Researcher: The site on this bacterial methylthioribose-1-phosphate isomerase mixes greasy side chains with acidic and polar groups, spread over helices, strands and loops. A nanobody has to cover the former without stranding the latter away from water and hydrogen-bond partners.

The target sequence is: MILGGDRVAANGDVANKLGTFALSVICKAYGVPFYSVVPVSTIDFSINDGSAIPIEEREAEEVTHVQGVQVAPSGMQVYNPAFDVTPHQNITGIITEKGIMYPPFKENIERIRNGETL

The starting nanobody is: EVQLVESGGGLVEAGGSLRLSCVASGLTALIFSMAWFRQVPGQEREFVSHISRFYDDTYYADSVKGRFTISRDNAKNAMYLQMNELKPDDTAVYYCAAVVRYINRRDRAENYNFWGQGTQVTVSS

Predicted starting complex, target first:
Amino acid sequence: MILGGDRVAANGDVANKLGTFALSVICKAYGVPFYSVVPVSTIDFSINDGSAIPIEEREAEEVTHVQGVQVAPSGMQVYNPAFDVTPHQNITGIITEKGIMYPPFKENIERIRNGETL
Amino acid sequence: EVQLVESGGGLVEAGGSLRLSCVASGLTALIFSMAWFRQVPGQEREFVSHISRFYDDTYYADSVKGRFTISRDNAKNAMYLQMNELKPDDTAVYYCAAVVRYINRRDRAENYNFWGQGTQVTVSS
Repeated sequence: MILGGDRVAANGDVANKLGTFALSVICKAYGVPFYSVVPVSTIDFSINDGSAIPIEEREAEEVTHVQGVQVAPSGMQVYNPAFDVTPHQNITGIITEKGIMYPPFKENIERIRNGETL
Repeated sequence: EVQLVESGGGLVEAGGSLRLSCVASGLTALIFSMAWFRQVPGQEREFVSHISRFYDDTYYADSVKGRFTISRDNAKNAMYLQMNELKPDDTAVYYCAAVVRYINRRDRAENYNFWGQGTQVTVSS
């Protein structure tokens, strides 16, 4: 199984479209390898894990604004179901233009951050 | 399917303590996080606390901060709520809830996919 990703935290947690987490659970249950394919620019080295990915701000602006113009009522509680988080425990590998990262993801992401080869 | 079963409710005097348990069964691998809600008859369900199965972050309603502690045991598919310094205003049916994805609005009951049947907590003055 090969999917994209919208953001990768420093520990290898991946934010992607809604349904990605459930699919990773199914893949793990059936022994199907699960890969995320992302450019290195998708990795946010300042975010330690998936709980810190700024989904609420990004999702609200995607629903409440068009081309930077607010189109939803101010103070509206916005839920954008297009985005969920897959914990790194369910990910077999992360494929980038710099190579394929396998667990431990945190150490390999740090190597990419430092300009090292995988 | 996921099933949730609460336990540990009962009658306790004000200032006392109770520990609630919620055990999940069925397709428990789909659970991303769990929460406690409570409900007084004639009112909407009120958020109490939330915990992820993958992260250590915990969340509490302001009315229970410092008195209630949420915890989990992933090996047992269980979530717990330690309730200390109980007040008559804590009297309610307490519900276990679970969600099958990451959510950002943890205090909204409509975001939760599965619910238990509830356990009564009664705090006498």

Numbering runs sequentially along each chain, with no antibody scheme. Where do the two meet?

Modeller: All structures and binding effects here are computed, not measured. In the binder's CDR1, L30 rests on target A22 and V25, and F32 on target F21, V85 and P87. In CDR2, F54 also meets F21 and P87, Y55 hydrogen-bonds to target D13, and D57 to target S51. CDR3 contributes Y102. Each variant is built on and compared with the best design so far, the incumbent.

Researcher: So if I introduce F32Y/Y102K into the binder, does predicted binding go down?

Modeller: Yes, it drops sharply, and no reliable pose emerges. F32 gains a hydroxyl in nonpolar surroundings, while Y102, which lies against target S51, I55 and V85, becomes a charged lysine. Either could be costly to bury, and this variant cannot separate them.

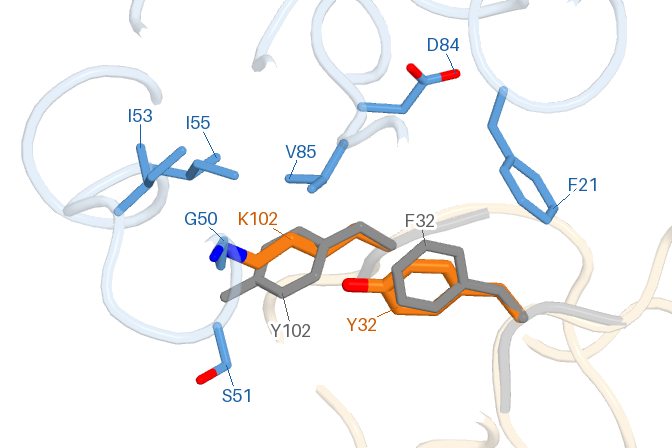
F32Y/Y102K laid onto the earlier pose near target F21, I55 and V85, with old side chains gray, new ones orange and target residues blue. Throughout, dashed lines are the polar contacts of just the one model drawn; some don't hold up in repeat predictions, and the text doesn't count them.

Researcher: Is Y102L an upgrade over the incumbent for predicted binding?

Modeller: Yes, it's an upgrade, and it becomes the incumbent. Of the tyrosine's neighbours, leucine keeps only target V85 in this model, so extra contact does not explain the gain. A compact nonpolar side chain may simply fit more comfortably there.

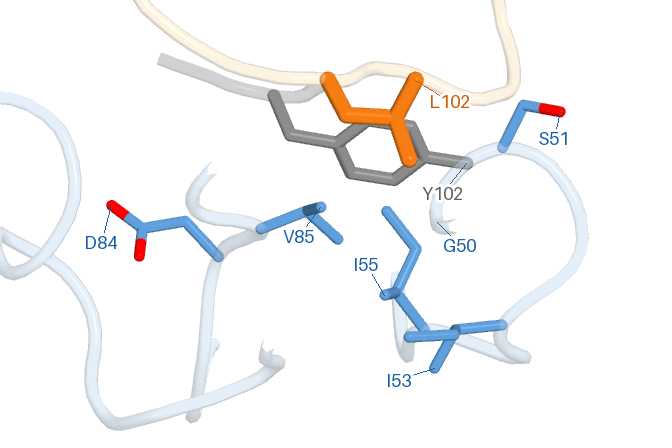
Y102L beside target S51, I55 and V85.

Researcher: Does F54Y give the target a stronger predicted partner than the incumbent?

Modeller: No, an equivalent one, so the incumbent stays. Either ring at this CDR2 position sits against target F21 and P87. The added hydroxyl finds no partner and appears merely tolerated.

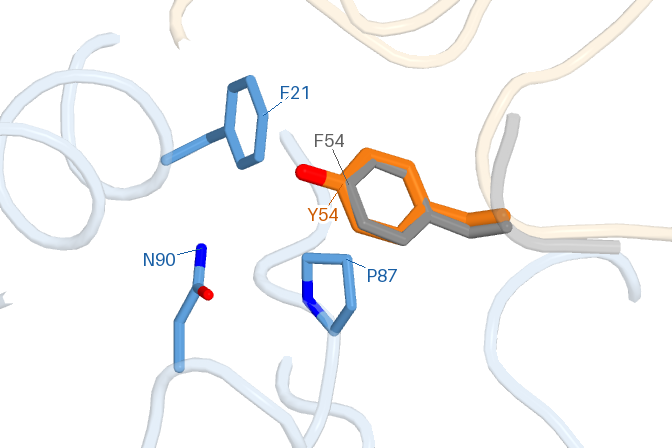
F54Y with target F21, P87 and N90.

Researcher: How would you categorise F54Y/N111R: predicted to enhance affinity, reduce it or leave it alone?

Modeller: Affinity-enhancing in the prediction, and both substitutions carry forward. In CDR3, N111 has no lasting target contact, whereas arginine forms a salt bridge with target E57 and lies against target Y79. Binder R101 also picks up target L18. Y54 keeps the same neighbours and was neutral alone, so the arginine's reach and positive charge probably supply the gain.

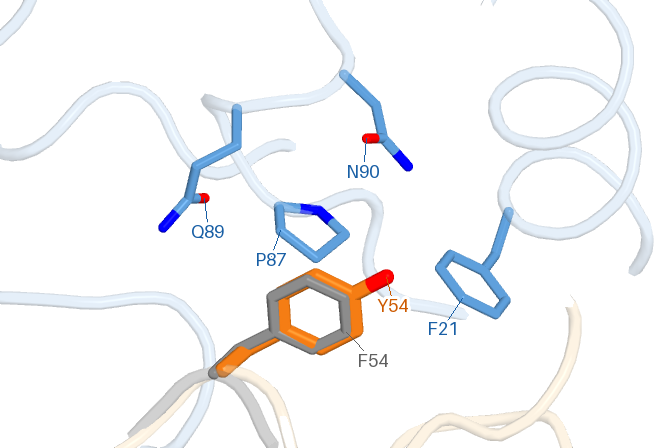
The F54Y substitution of this pair, near target F21, P87, Q89 and N90.

Researcher: Is the Y54F/Y55F variant predicted to be worse at binding than the incumbent?

Modeller: Yes, worse. Both CDR2 rings keep their packing, position 54 with target F21 and P87, and position 55 with target D49, G50 and S51. But F55 has no hydroxyl to offer the carboxylate of target D13. Since the two rings were interchangeable at 54 earlier, that lost hydrogen bond is the likely cause.

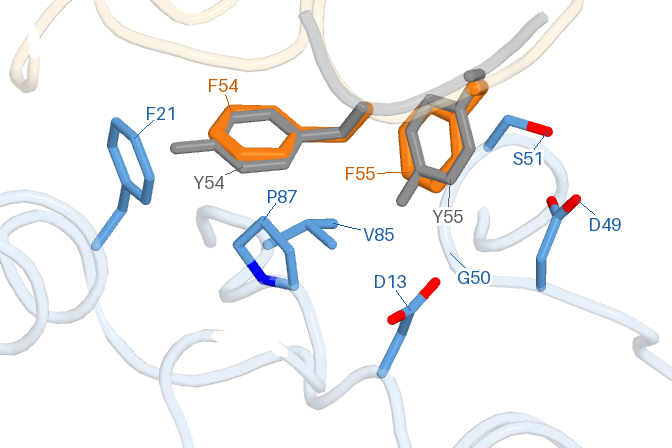
Y54F/Y55F among target D13, F21, D49, G50, S51 and P87.

Researcher: Is the L30H variant likely to gain or lose affinity for the target?

Modeller: Likely to lose a great deal, and the complex cannot be modelled with confidence. Binder L30 covers A22 and V25 on a target helix. Those side chains are pure hydrocarbon, so they presumably offer nothing to histidine's polar ring nitrogens.

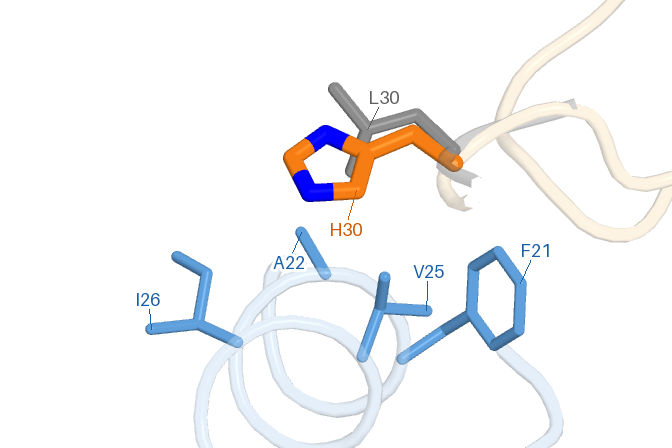
L30H superimposed on the earlier pose, near target F21, A22, V25 and I26.

Researcher: If I introduce S33G, does predicted binding go down?

Modeller: Yes, it drops. Neither serine nor glycine at this CDR1 position holds a contact with the target, so the interface doesn't explain it. Glycine might loosen the backbone next to binder F32, but that is conjecture.

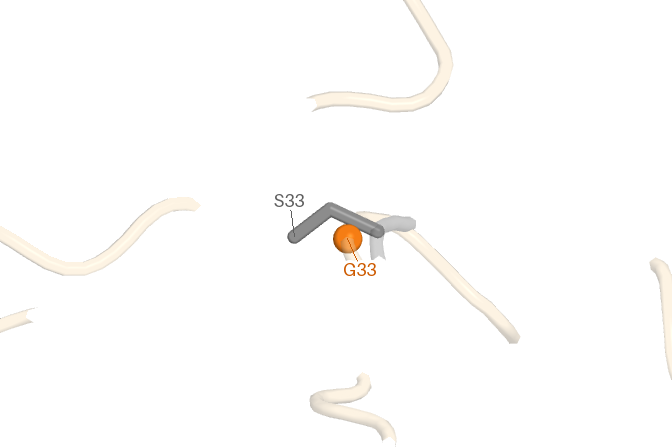
S33G, with no target residue close enough to draw.

Researcher: Is F32M/R108N a predicted upgrade over the incumbent?

Modeller: No, it's a large downgrade. Methionine still reaches target F21 and P87, as F32 does, but without a flat, rigid ring. In CDR3, R108 hydrogen-bonds to target Q77, which the shorter asparagine only grazes. Elsewhere, binder Y55 gains packing with target D13, the backbone of binder L102 hydrogen-bonds to target Y79, and binder R101 leaves target L18. Either substitution could account for the loss.

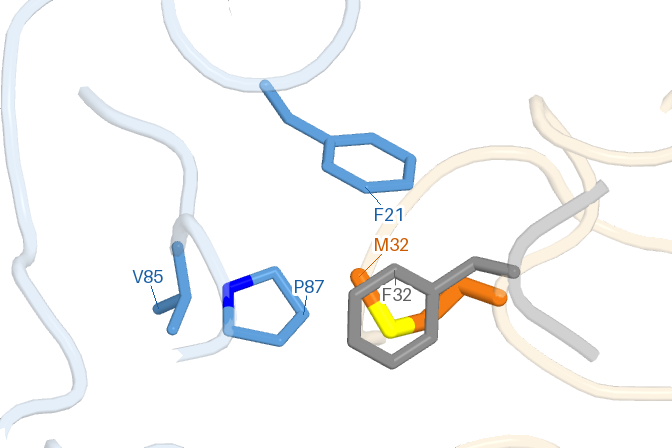
The F32M substitution of this pair, against target F21, V85 and P87.

Researcher: Could you check whether F32K gives the target a stronger partner?

Modeller: No, a far weaker one is predicted, with no dependable binding mode. Phenylalanine nestles against target F21 and P87. Lysine would put a charge there, and neither neighbour can replace the water that its ammonium group would probably lose.

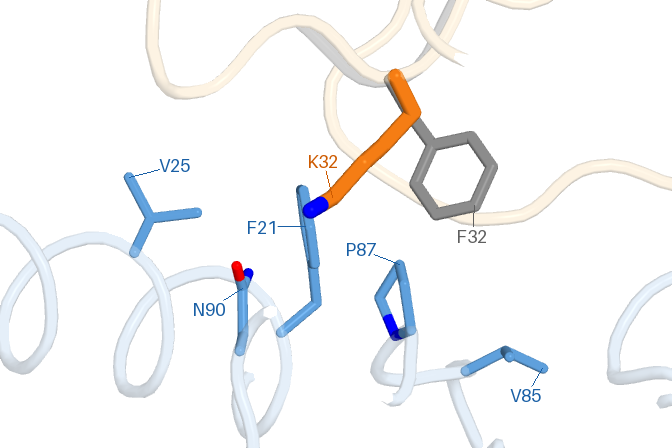
F32K placed on the earlier pose, near target F21, V25, V85 and P87.

Researcher: Which category does F32L fall into: enhancing, reducing or neutral?

Modeller: Strongly affinity-reducing in the prediction, again without a trustworthy pose. Leucine is nonpolar, so greasiness alone seems insufficient against target F21 and P87. I infer that this spot suits the size and flat face of phenylalanine, which would also fit the poor results of the variants carrying methionine, lysine or tyrosine.

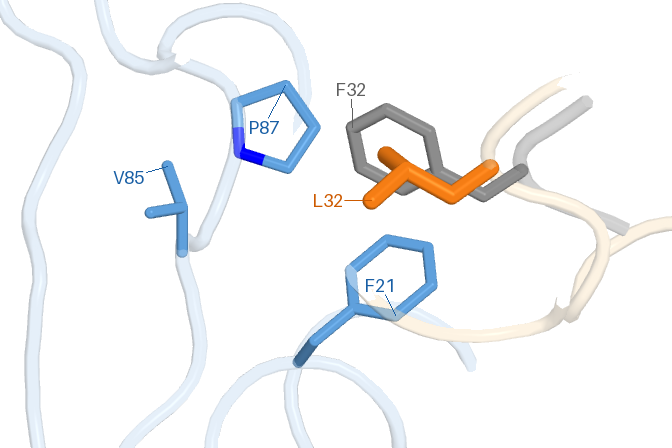
F32L beside target F21, V85 and P87.

Researcher: Is the A29F variant expected to bind worse than the incumbent?

Modeller: Yes, much worse, and its placement on the target becomes uncertain. A29, in CDR1, only brushes target F21 and V25. That might look like a gap to fill, but a phenyl ring is probably too bulky and may displace the loop carrying binder L30 and F32.

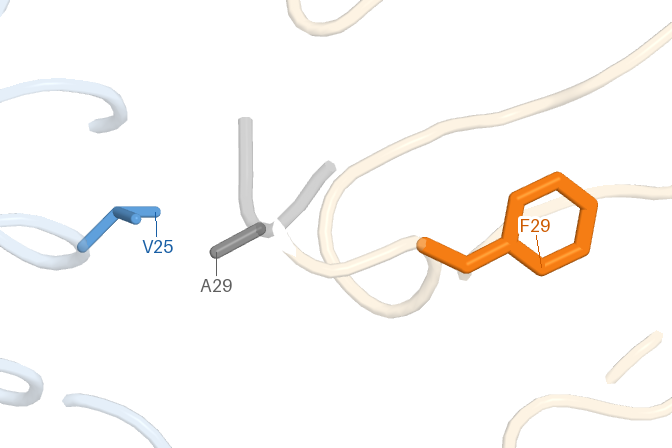
A29F overlaid on the earlier pose, next to target V25.

Researcher: Would you expect N104Q to gain or lose affinity?

Modeller: It is likely to gain, and it takes over as the incumbent. N104, in CDR3, only skims target I55 and Y79. Glutamine has the same amide on a chain one carbon longer, apparently enough to hydrogen-bond to the backbone of target I53 and settle against I55. The gain comes even though binder R101 loses its contact with target L18.

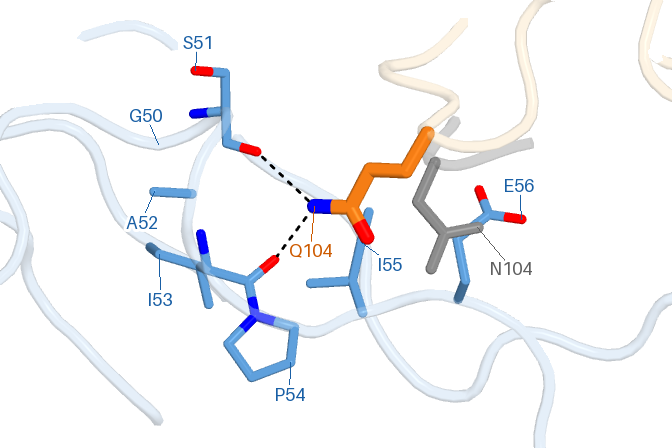
N104Q along target I53, P54 and I55.

Researcher: And if I introduce R105S/R111N, does predicted binding go down?

Modeller: Yes, it drops. In CDR3, R105 has no persistent contact, and serine there gains a hydrogen bond to target E57, while binder E110 comes to rest on target Q77. However, N111 only glances off E57 and Y79, where arginine had a salt bridge and packing. The new contacts probably fail to repay that loss, though neither substitution is isolated here.

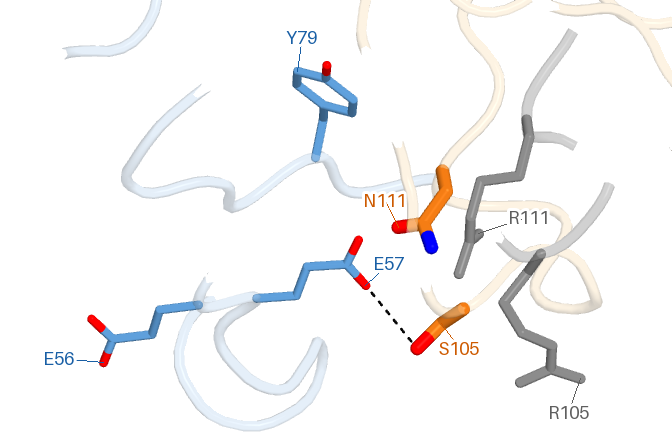
R105S/R111N near target E56, E57 and Y79.

Researcher: Is R101Y/L102I an upgrade for predicted binding?

Modeller: No, it's a downgrade. In the incumbent's CDR3, R101 hydrogen-bonds to target Y79 and lies along Y79 and P81, but tyrosine trades these for target L18. L102 now spans target S51, I55 and V85, and isoleucine, which branches nearer the backbone, loses I55. Both changes give up contacts, so either may contribute.

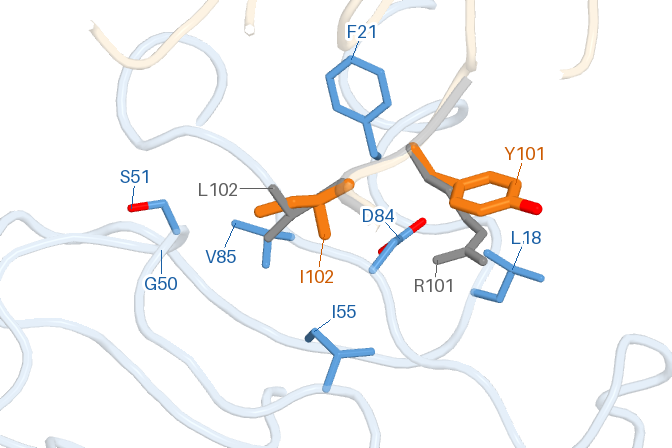
R101Y/L102I with target L18, S51, I55 and V85.

Researcher: Does L30D make a stronger partner than the incumbent in the predictions?

Modeller: No, a much weaker one, with no convincing pose. Aspartate replaces leucine's hydrocarbon contact with target A22 and V25 by a carboxylate that neither can satisfy. Together with the histidine result, this suggests that binder position 30 needs a nonpolar side chain.

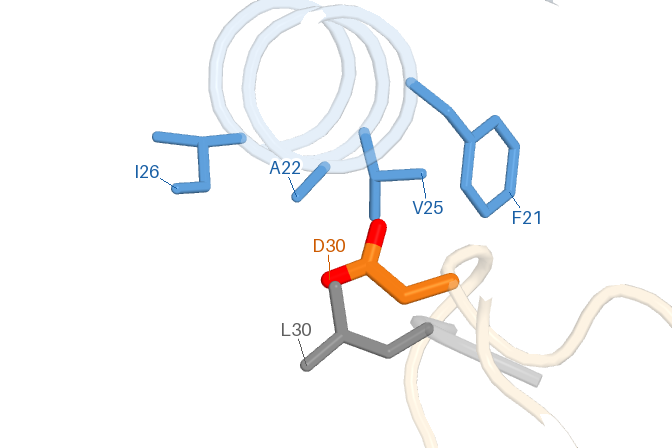
L30D mapped onto the earlier pose, beside target F21, A22, V25 and I26.

Researcher: How do the predictions categorise L102Y/R111N for affinity?

Modeller: Affinity-reducing, by a wide margin. Tyrosine keeps leucine's contacts with target S51, I55 and V85, and even adds a hydrogen bond to the S51 backbone. N111, though, loses the hold on target E57 and Y79. This pair reverses two earlier gains, so both probably contribute, and an extra hydrogen bond clearly does not guarantee a better result.

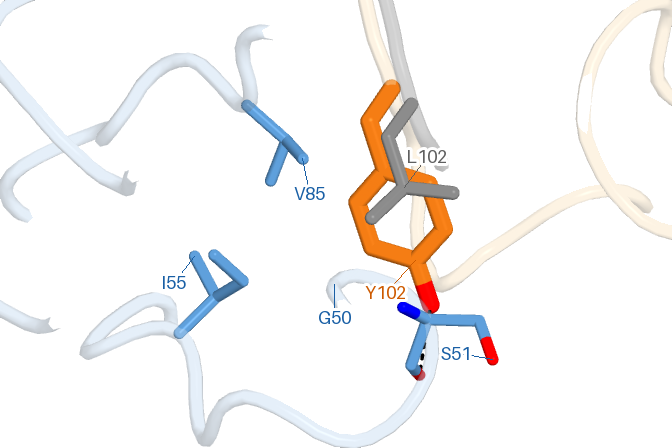
The L102Y substitution of this pair, near target G50, S51, I55 and V85.

Researcher: Is the Q104L/R111N variant predicted to bind worse than the incumbent?

Modeller: Yes, far worse. Leucine has no amide for the backbone of target I53 and makes only fleeting contact with I55. N111 again lacks the salt bridge to target E57 and the contact with Y79. Losing both polar anchors plausibly explains the fall, though their shares are unknown.

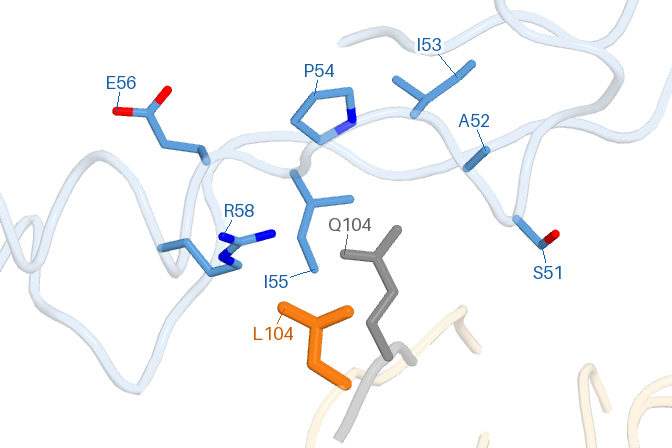
The Q104L substitution of this pair, alongside target I53, P54 and I55.

Researcher: Which design comes out best overall?

Modeller: The one carrying F54Y/Y102L/N104Q/N111R. It is predicted to bind far better than the start, with a confidently modelled interface.

Its sequence is: EVQLVESGGGLVEAGGSLRLSCVASGLTALIFSMAWFRQVPGQEREFVSHISRYYDDTYYADSVKGRFTISRDNAKNAMYLQMNELKPDDTAVYYCAAVVRLIQRRDRAERYNFWGQGTQVTVSS

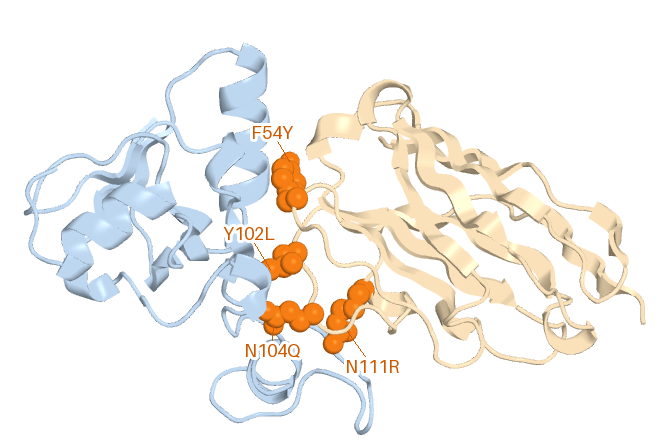
The whole final complex, with the target pale blue, the binder pale orange and side chains that differ from the start as orange spheres.

Researcher: So what does this target want from a binder?

Modeller: The predictions favor a closely fitted nonpolar patch supported by polar anchors. For the patch, they favor binder L30 over target A22 and V25, F32 against target F21 and P87, and either phenylalanine or tyrosine at 54 on that same pair. Leucine does better than tyrosine at 102, beside target V85.

For the anchors, they favor the hydroxyl of binder Y55 at target D13, the amide of Q104 at the target I53 backbone, and R111 paired with target E57. Binder R101 at target Y79 and R108 at target Q77 look worth keeping, although each was only changed alongside another residue.

They disfavor polar or charged replacements at binder position 30, any of the replacements tried at 32, a bulky ring at 29 and glycine at 33. The predicted gains come from CDR3, through a more compact side chain at 102 and longer ones that reach polar partners from 104 and 111.